The target is a SpoIIAA-like protein from Hymenobacter, or possibly one domain of it.

Target sequence: MSLQLLTETSAISIYLDVDNQWLYADWHGHLTLARAQKCCTTLAYYVLQGQYTKIINDNTNVLSMSAEVSSWLANEYLPYVAVGGIKFIAWVNSPSMSAQCYTDIALGNLASPVVVRFTDTATACSWLQGAQFHSPNSIGAPVQNTHQLVELLQEHRTTAPLAEALKARLMSGSVYGQNRRNDRQ

Starting minibinder, 91 residues: MIERLRIEFDLRNSSGASLPVTVVIDLKGRNQLTVIRTYDVDGEPFLVHVGVARNDDEVRVFVTATELDDPSDPFSLKPSRQEFEVRITEL

Predicted structure:
């Protein structure tokens, strides 16, 4: 694994995984709405600029997450990056039980991207390397609406802390553009 | 609206031994669901994720397999590089 630091702030370190061509987001500390929005804006900039389809979202070092962050991720950020081209997110859990609960809420009705939860980075990376959609053999009905189930994903837990090997970089900037899909709706 | 799918594929180990796998995913009104299963194919363990994601236009399916790189270390993992021929049936 070859990581190139793109941006580092007090709340997030964003890397490019050069070998896998995906973004690795290492979040830190207490996630308030203002911090989460700023970090997610920077992450979305890289998604759009690099046209990446996969993210490792590492919450191993997340100490807490507020309810406003949960609501904002569900209703604004995650649908936005899905439109931007993200297909799969491997979400490595925080050790904080409350942060895990707010993550469950954020993901509960999500249609896209696909988010799968992990308790360790090694399993997350291995899964993400193989993640791709398959052509259906036979599906006759039109596809409607979006919901997400995370209850089976919560069974996938481990105590191995791999995130500390993946650190540190900064970039300032925002790609959270007013000219995104919302302008054309 | 599609709510239940049967997903079938062959899971192959490093020696070419094959295990037919069937997973039924019942979305129950959800827009995505991933199930996690473990399989043993002739002594080689696999961790398999099978998932369905539904949006306004389509239903998408993914199947991934992860192998143990070292049988004595459950965190020594590597992706299985096999291609899956996935058969999908609405139930």
């Amino acid at each position: 694994m070859s990581l190139q630091l793109l941006t580092e702030t007090s709340a997030i370190s964003i890397y490019l995984d050069v070998d896998n061509q995906w973004l690795y987001a290492d979040w830190h500390g207490h996630l308030t709405l203002a911090r989460a929005q700023k970090c997610c804006t920077t992450l979305a900039y890289y998604v759009l600029q690099g046209q990446y389809t996969k993210i490792i979202n590492d919450n191993t070092n997340v100490l807490s997450m507020s309810a406003e962050v949960s609501s904002w991720l569900a209703n604004e950020y995650l649908p936005y990056v899905a439109v931007g081209g993200i297909k799969f997110i491997a979400w490595v859990n925080s050790p904080s039980m409350s942060a895990q609960c707010y993550t469950d809420i954020a993901l509960g009705n999500l249609a896209s991207p696909v988010v799968v939860r992990f308790t360790d980075t090694a399993t997350a990376c291995s899964w993400l390397q193989g993640a791709q959609f398959h052509s259906p053999n036979s599906i006759g009905a039109p596809v409607q609406n979006t919901h997400q189930l995370v209850e089976l994903l919560q069974e996938h837990r481990t105590t191995a802390p791999l995130a500390e090997a993946l650190k540190a970089r900064l970039m300032s900037g925002s790609v959270y553009g007013q000219n995104r899909r919302n302008d054309r709706q | 609206m599609i709510e239940r799918l049967r997903i079938e594929f062959d899971l192959r180990n490093s020696s070419g031994a094959s295990l037919p796998v069937t997973v039924v995913i019942d979305l129950k009104g959800r827009n995505q669901l991933t199930v996690i299963r473990t399989y043993d194919v002739d002594g080689e363990p696999f961790l398999v994720h099978v998932g369905v994601a539904r949006n306004d236009d389509e239903v998408r399916v993914f199947v991934t397999a992860t192998e143990l790189d070292d049988p004595s270390d459950p965190f020594s993992l590597k992706p299985s590089r096999q291609e899956f021929e996935v058969r999908i049936t609405e139930l």

The site comprises the target's strand residues F88, V114 to V116 and F118, a helix bearing T123, S126 and W127, and loops around A111 and H134. All structures and binding outcomes here are computational estimates, and none has been measured. Each mutant is built on the baseline, the best design so far, and compared with it.

## A53N/E90A

Binder A53 grazes target A111 and V114, while E90 has no stable contact. Modeling suggests that the mutant loses affinity. N53 hydrogen-bonds to the A111 backbone, but the binder shifts and its T66 and K78 lose hydrogen bonds to target S126, perhaps offsetting the gain.

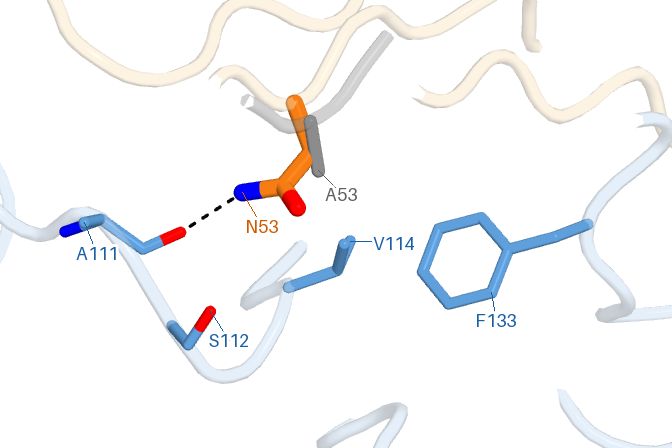
A53N near target A111 and V114, with the old side chain gray, the new one orange and target residues blue. Dashes in these pictures mark polar contacts in a single prediction; the discussion ignores those that don't recur across predictions.

## R54E/F62R

Binder R54 brushes target A111, and F62 lies against target F88, V114, W127 and F133. This mutant should bind far less avidly than the baseline. No reliable binding mode emerges, plausibly because arginine brings a charge into a hydrophobic cluster.

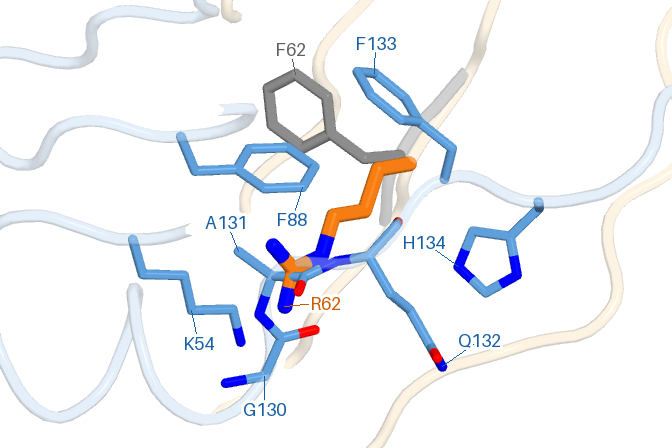
F62R overlaid on the baseline pose, near target F88 and F133.

## L47M/N55S

Binder L47 and N55 lightly touch target T123 and N145, respectively. The pair is likely neutral for binding. Despite a shift in pose, M47 still grazes T123, while S55 has no stable contact. Both positions seem peripheral.

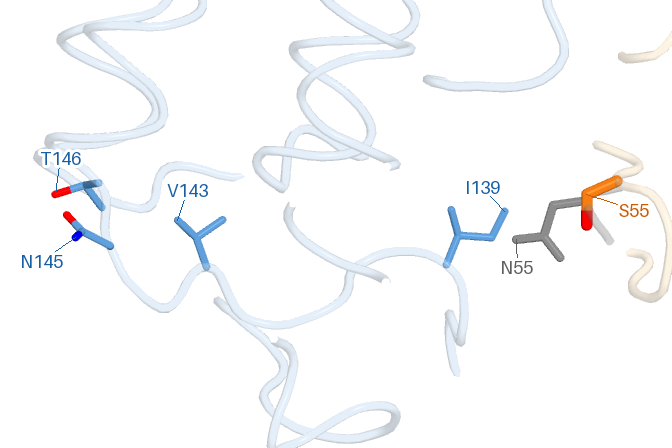
N55S near target V143 and N145.

## I2F/R60F

Binder I2 has no lasting contact, and R60 rests on target F133. The mutations leave a much weaker predicted binder. F60 meets F133 and target I139, but the pose moves and the hydrogen bonds to target S126 disappear. Extra hydrophobic contact may be a poor substitute for arginine's polar tip.

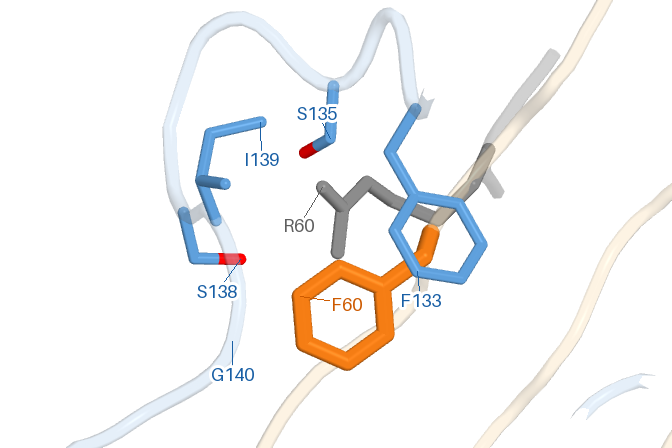
R60F near target F133 and I139.

## R30V/T64Q

Binder R30 has no stable contact, while T64 hydrogen-bonds to target W127 and sits against it and G130. Carrying R30V/T64Q, the binder is probably far weaker. Q64 bonds to the W127 backbone, but the shifted binder loses hydrogen bonds to target S126 and packing on Q129. Glutamine may be too long for this close approach to the helix.

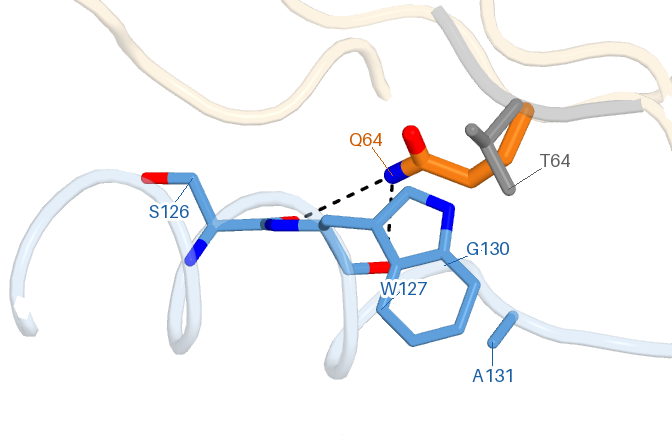
T64Q near target W127 and G130, with the old binder overlaid on the new pose.

## I2V/N55L

Binder I2 makes no regular contact, and N55 skims target N145. The computed verdict is detrimental. L55 now grazes target A111 and S112, and the binder moves, losing its hydrogen bonds to S126. These contacts do not establish which mutation is responsible.

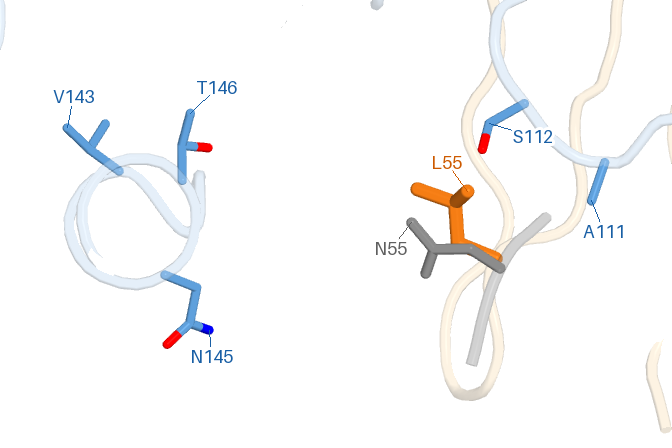
N55L near target A111, S112 and N145.

## I36M/R60V

Binder I36 has no stable contact, whereas R60 lies on target F133. Modeling suggests a large loss of affinity, with no dependable pose. Two different hydrophobic replacements for R60 have now fared badly, hinting that arginine matters, although neither is tested alone.

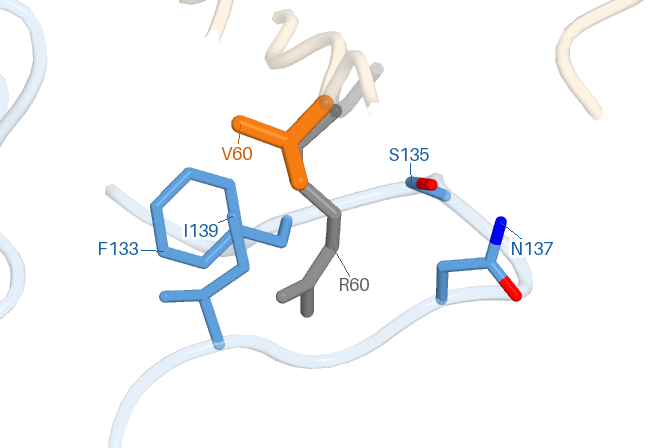
R60V near target F133 and I139.

## V59S/P79L

Binder V59 has no lasting contact, and P79 rests against target Q129. The mutant should bind less avidly than the baseline. L79 keeps that contact, but the pose shifts and binder K78 loses its backbone hydrogen bond to target S126. Proline's rigidity may help position this segment.

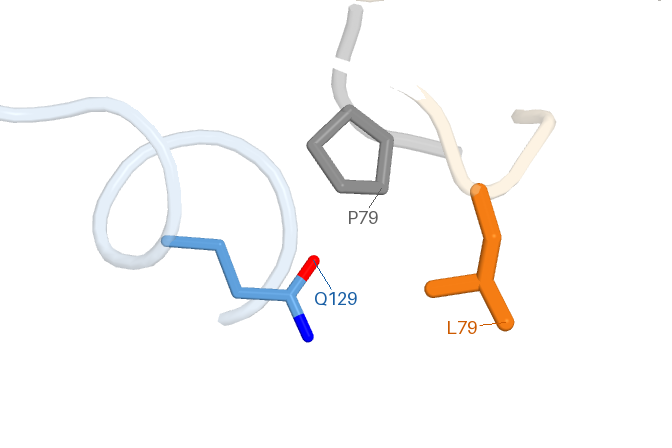
P79L beside target Q129, with the old binder overlaid on the new pose.

## L77Q/V86S

Binder L77 contacts target T123, and V86 contacts target H134. The pair is likely very detrimental to binding. The complex cannot be modeled with confidence, perhaps because polar side chains replace nonpolar packing at both positions.

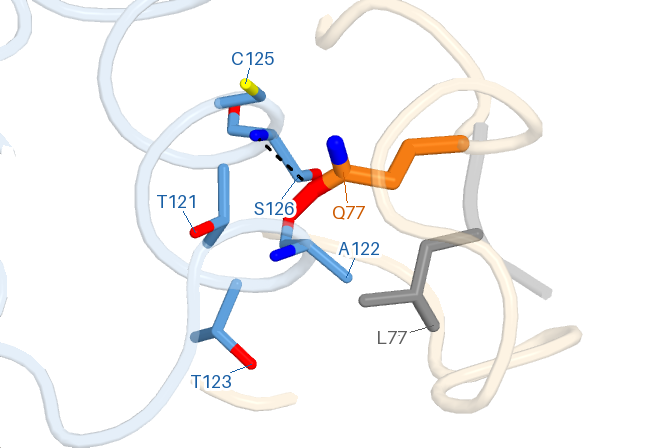
L77Q near target T123 and S126.

## N31V/H49F

Binder N31 sits against target A111, and H49 against target F118 and W127. These mutations leave a far weaker predicted binder, without a credible pose. Both remove side-chain hydrogen-bonding groups, but the contacts do not explain the loss.

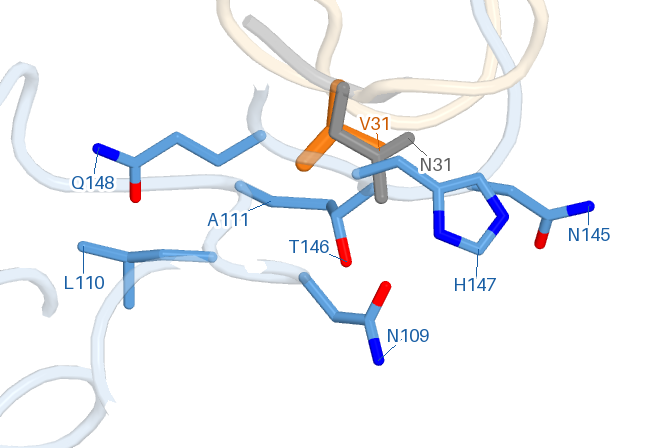
N31V overlaid on the baseline pose, near target N109 and A111.

## Q32H/E90S

Binder Q32 hydrogen-bonds to the target backbone at L110, P113 and V115, while E90 has no stable contact. With Q32H/E90S, binding is probably much weaker, and no reliable pose is found. Histidine's rigid ring presumably cannot reproduce the bonds made by glutamine's flexible amide.

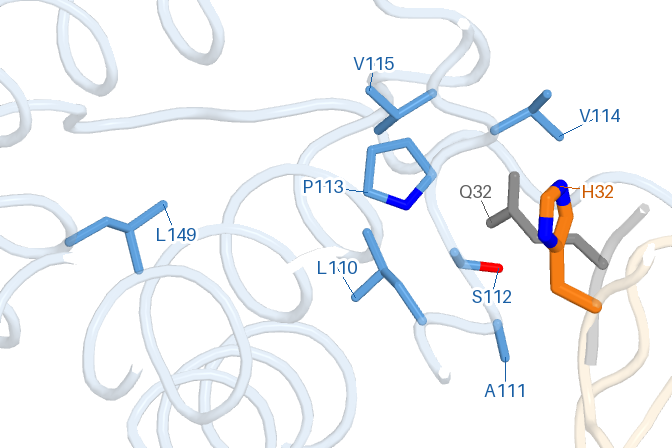
Q32H near target L110, P113 and V115.

## R30L/R87Q

Neither binder R30 nor R87 contacts the target consistently. The computed effect is inconsequential. The pose shifts and L30 brushes target G108, but both positions seem too marginal for these changes to matter.

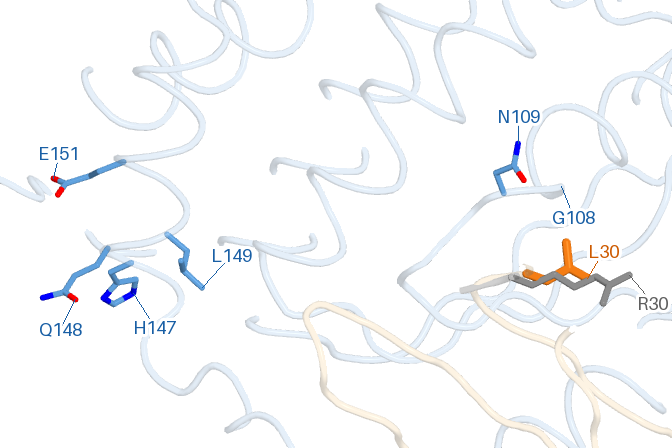
R30L near target G108 and N109.

## I36V/F62R

Binder I36 has no regular contact, while F62 sits among target F88, V114, W127 and F133. Modeling suggests a steep drop in affinity, again without a trustworthy pose. The same result with a different partner mutation strengthens the inference that this cluster rejects arginine.

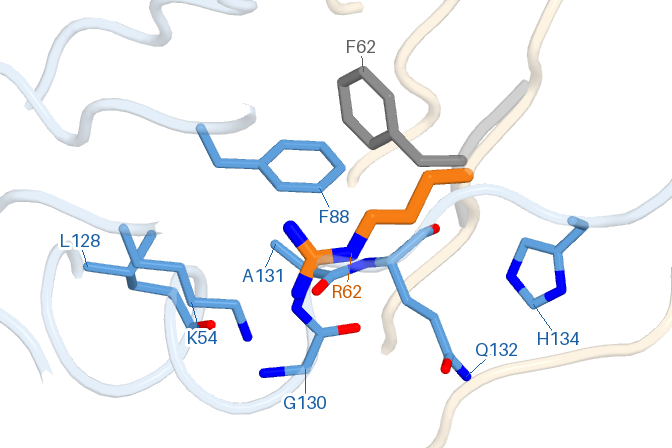
F62R overlaid on the baseline pose, near target F88 and H134.

## H49W/T64V

Binder H49 contacts target F118 and W127, and T64 hydrogen-bonds to W127 while touching G130. The mutant should bind more avidly, and it becomes the baseline.

W49 keeps histidine's contacts and also reaches target T123. V64, shaped like threonine but nonpolar, gives up the hydrogen bond and adds target A131. Broader hydrophobic packing probably explains the gain, though the mutations cannot be credited separately. The pose shifts, costing binder V63 its hydrogen bond to target H134, and T66 and K78 theirs to S126. Losing the S126 bonds therefore cannot alone account for the earlier setbacks.

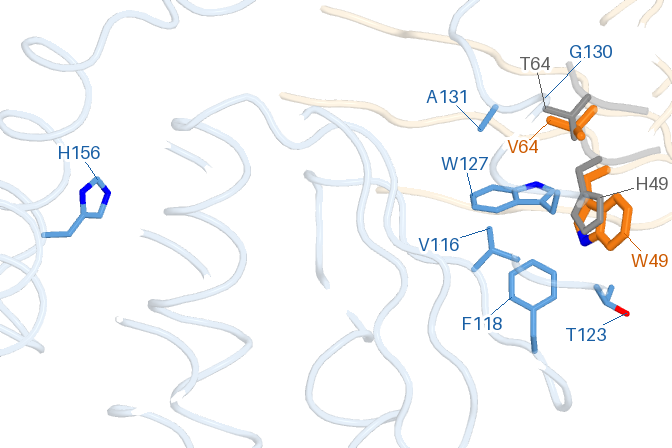
H49W/T64V near target F118, T123, W127 and A131.

## V63I/T66L

Binder V63 now only grazes target G130, Q132 and H134, and T66 rests on target S126. The pair is likely beneficial for binding and is carried forward.

I63 lies against H134 and restores the backbone hydrogen bond, while L66 spans S126 and W127. Binder F62 adds target V116, and L77 trades packing on T123 for a backbone hydrogen bond to S126. With T66's hydrogen bond already gone, a larger nonpolar side chain may use that position better.

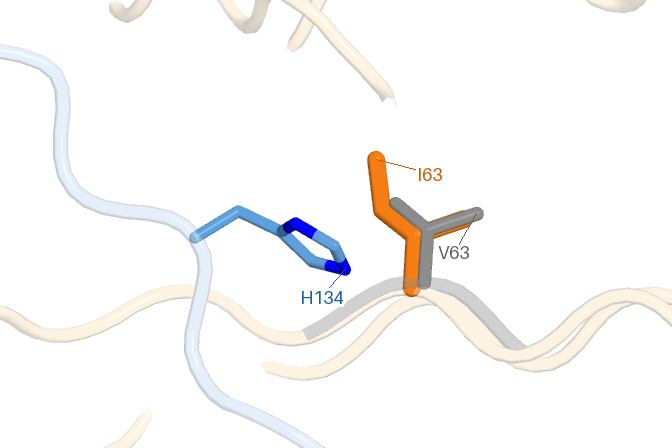
V63I beside target H134.

## L47K/I63L

Binder L47 has no stable contact in this baseline, and I63 packs against target H134 and bonds to it through the backbone. The mutations leave a stronger predicted binder and are kept. Yet K47 makes no lasting contact, L63 only skims target G130, Q132 and H134, and binder F84 loses its packing on H134. The contacts do not explain the improvement.

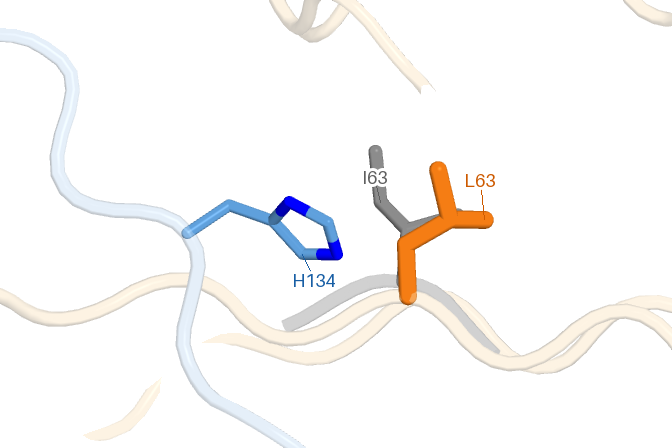
I63L beside target H134.

## The resulting design

The best design carries L47K/H49W/V63L/T64V/T66L relative to the start. It is predicted to bind far better, with a confidently modeled interface.

Final sequence: MIERLRIEFDLRNSSGASLPVTVVIDLKGRNQLTVIRTYDVDGEPFKVWVGVARNDDEVRVFLVALELDDPSDPFSLKPSRQEFEVRITEL

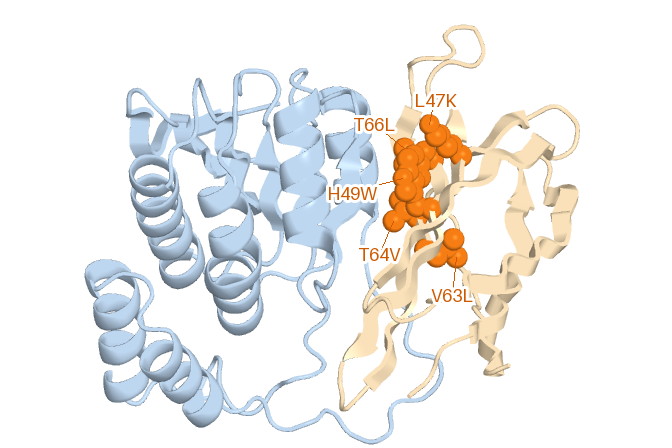
The whole final complex, with the target pale blue, the binder pale orange and the mutated side chains as orange spheres.

## What the target wants

The predictions favor a hydrophobic center around target W127. The binder supplies aromatic F62 for the F88, V114, V116 and F133 cluster, bulky W49 for F118 and T123, and compact V64 and longer L66 along the helix.

Around this center, they favor keeping specific polar contacts. Binder Q32 bonds to the target backbone at L110, P113 and V115, and in the final model N31 bonds to the N109 backbone and R60 to S112. Binder V61 and L77 use their own backbones to engage target H134 and S126, while P79 and V86 provide nonpolar packing at the edges.

The predictions argue most consistently against arginine at binder position 62 and hydrophobic replacements for R60. Histidine at 32, glutamine at 64 and polar residues at 77 and 86 also look best avoided, although each appears only in a double mutant.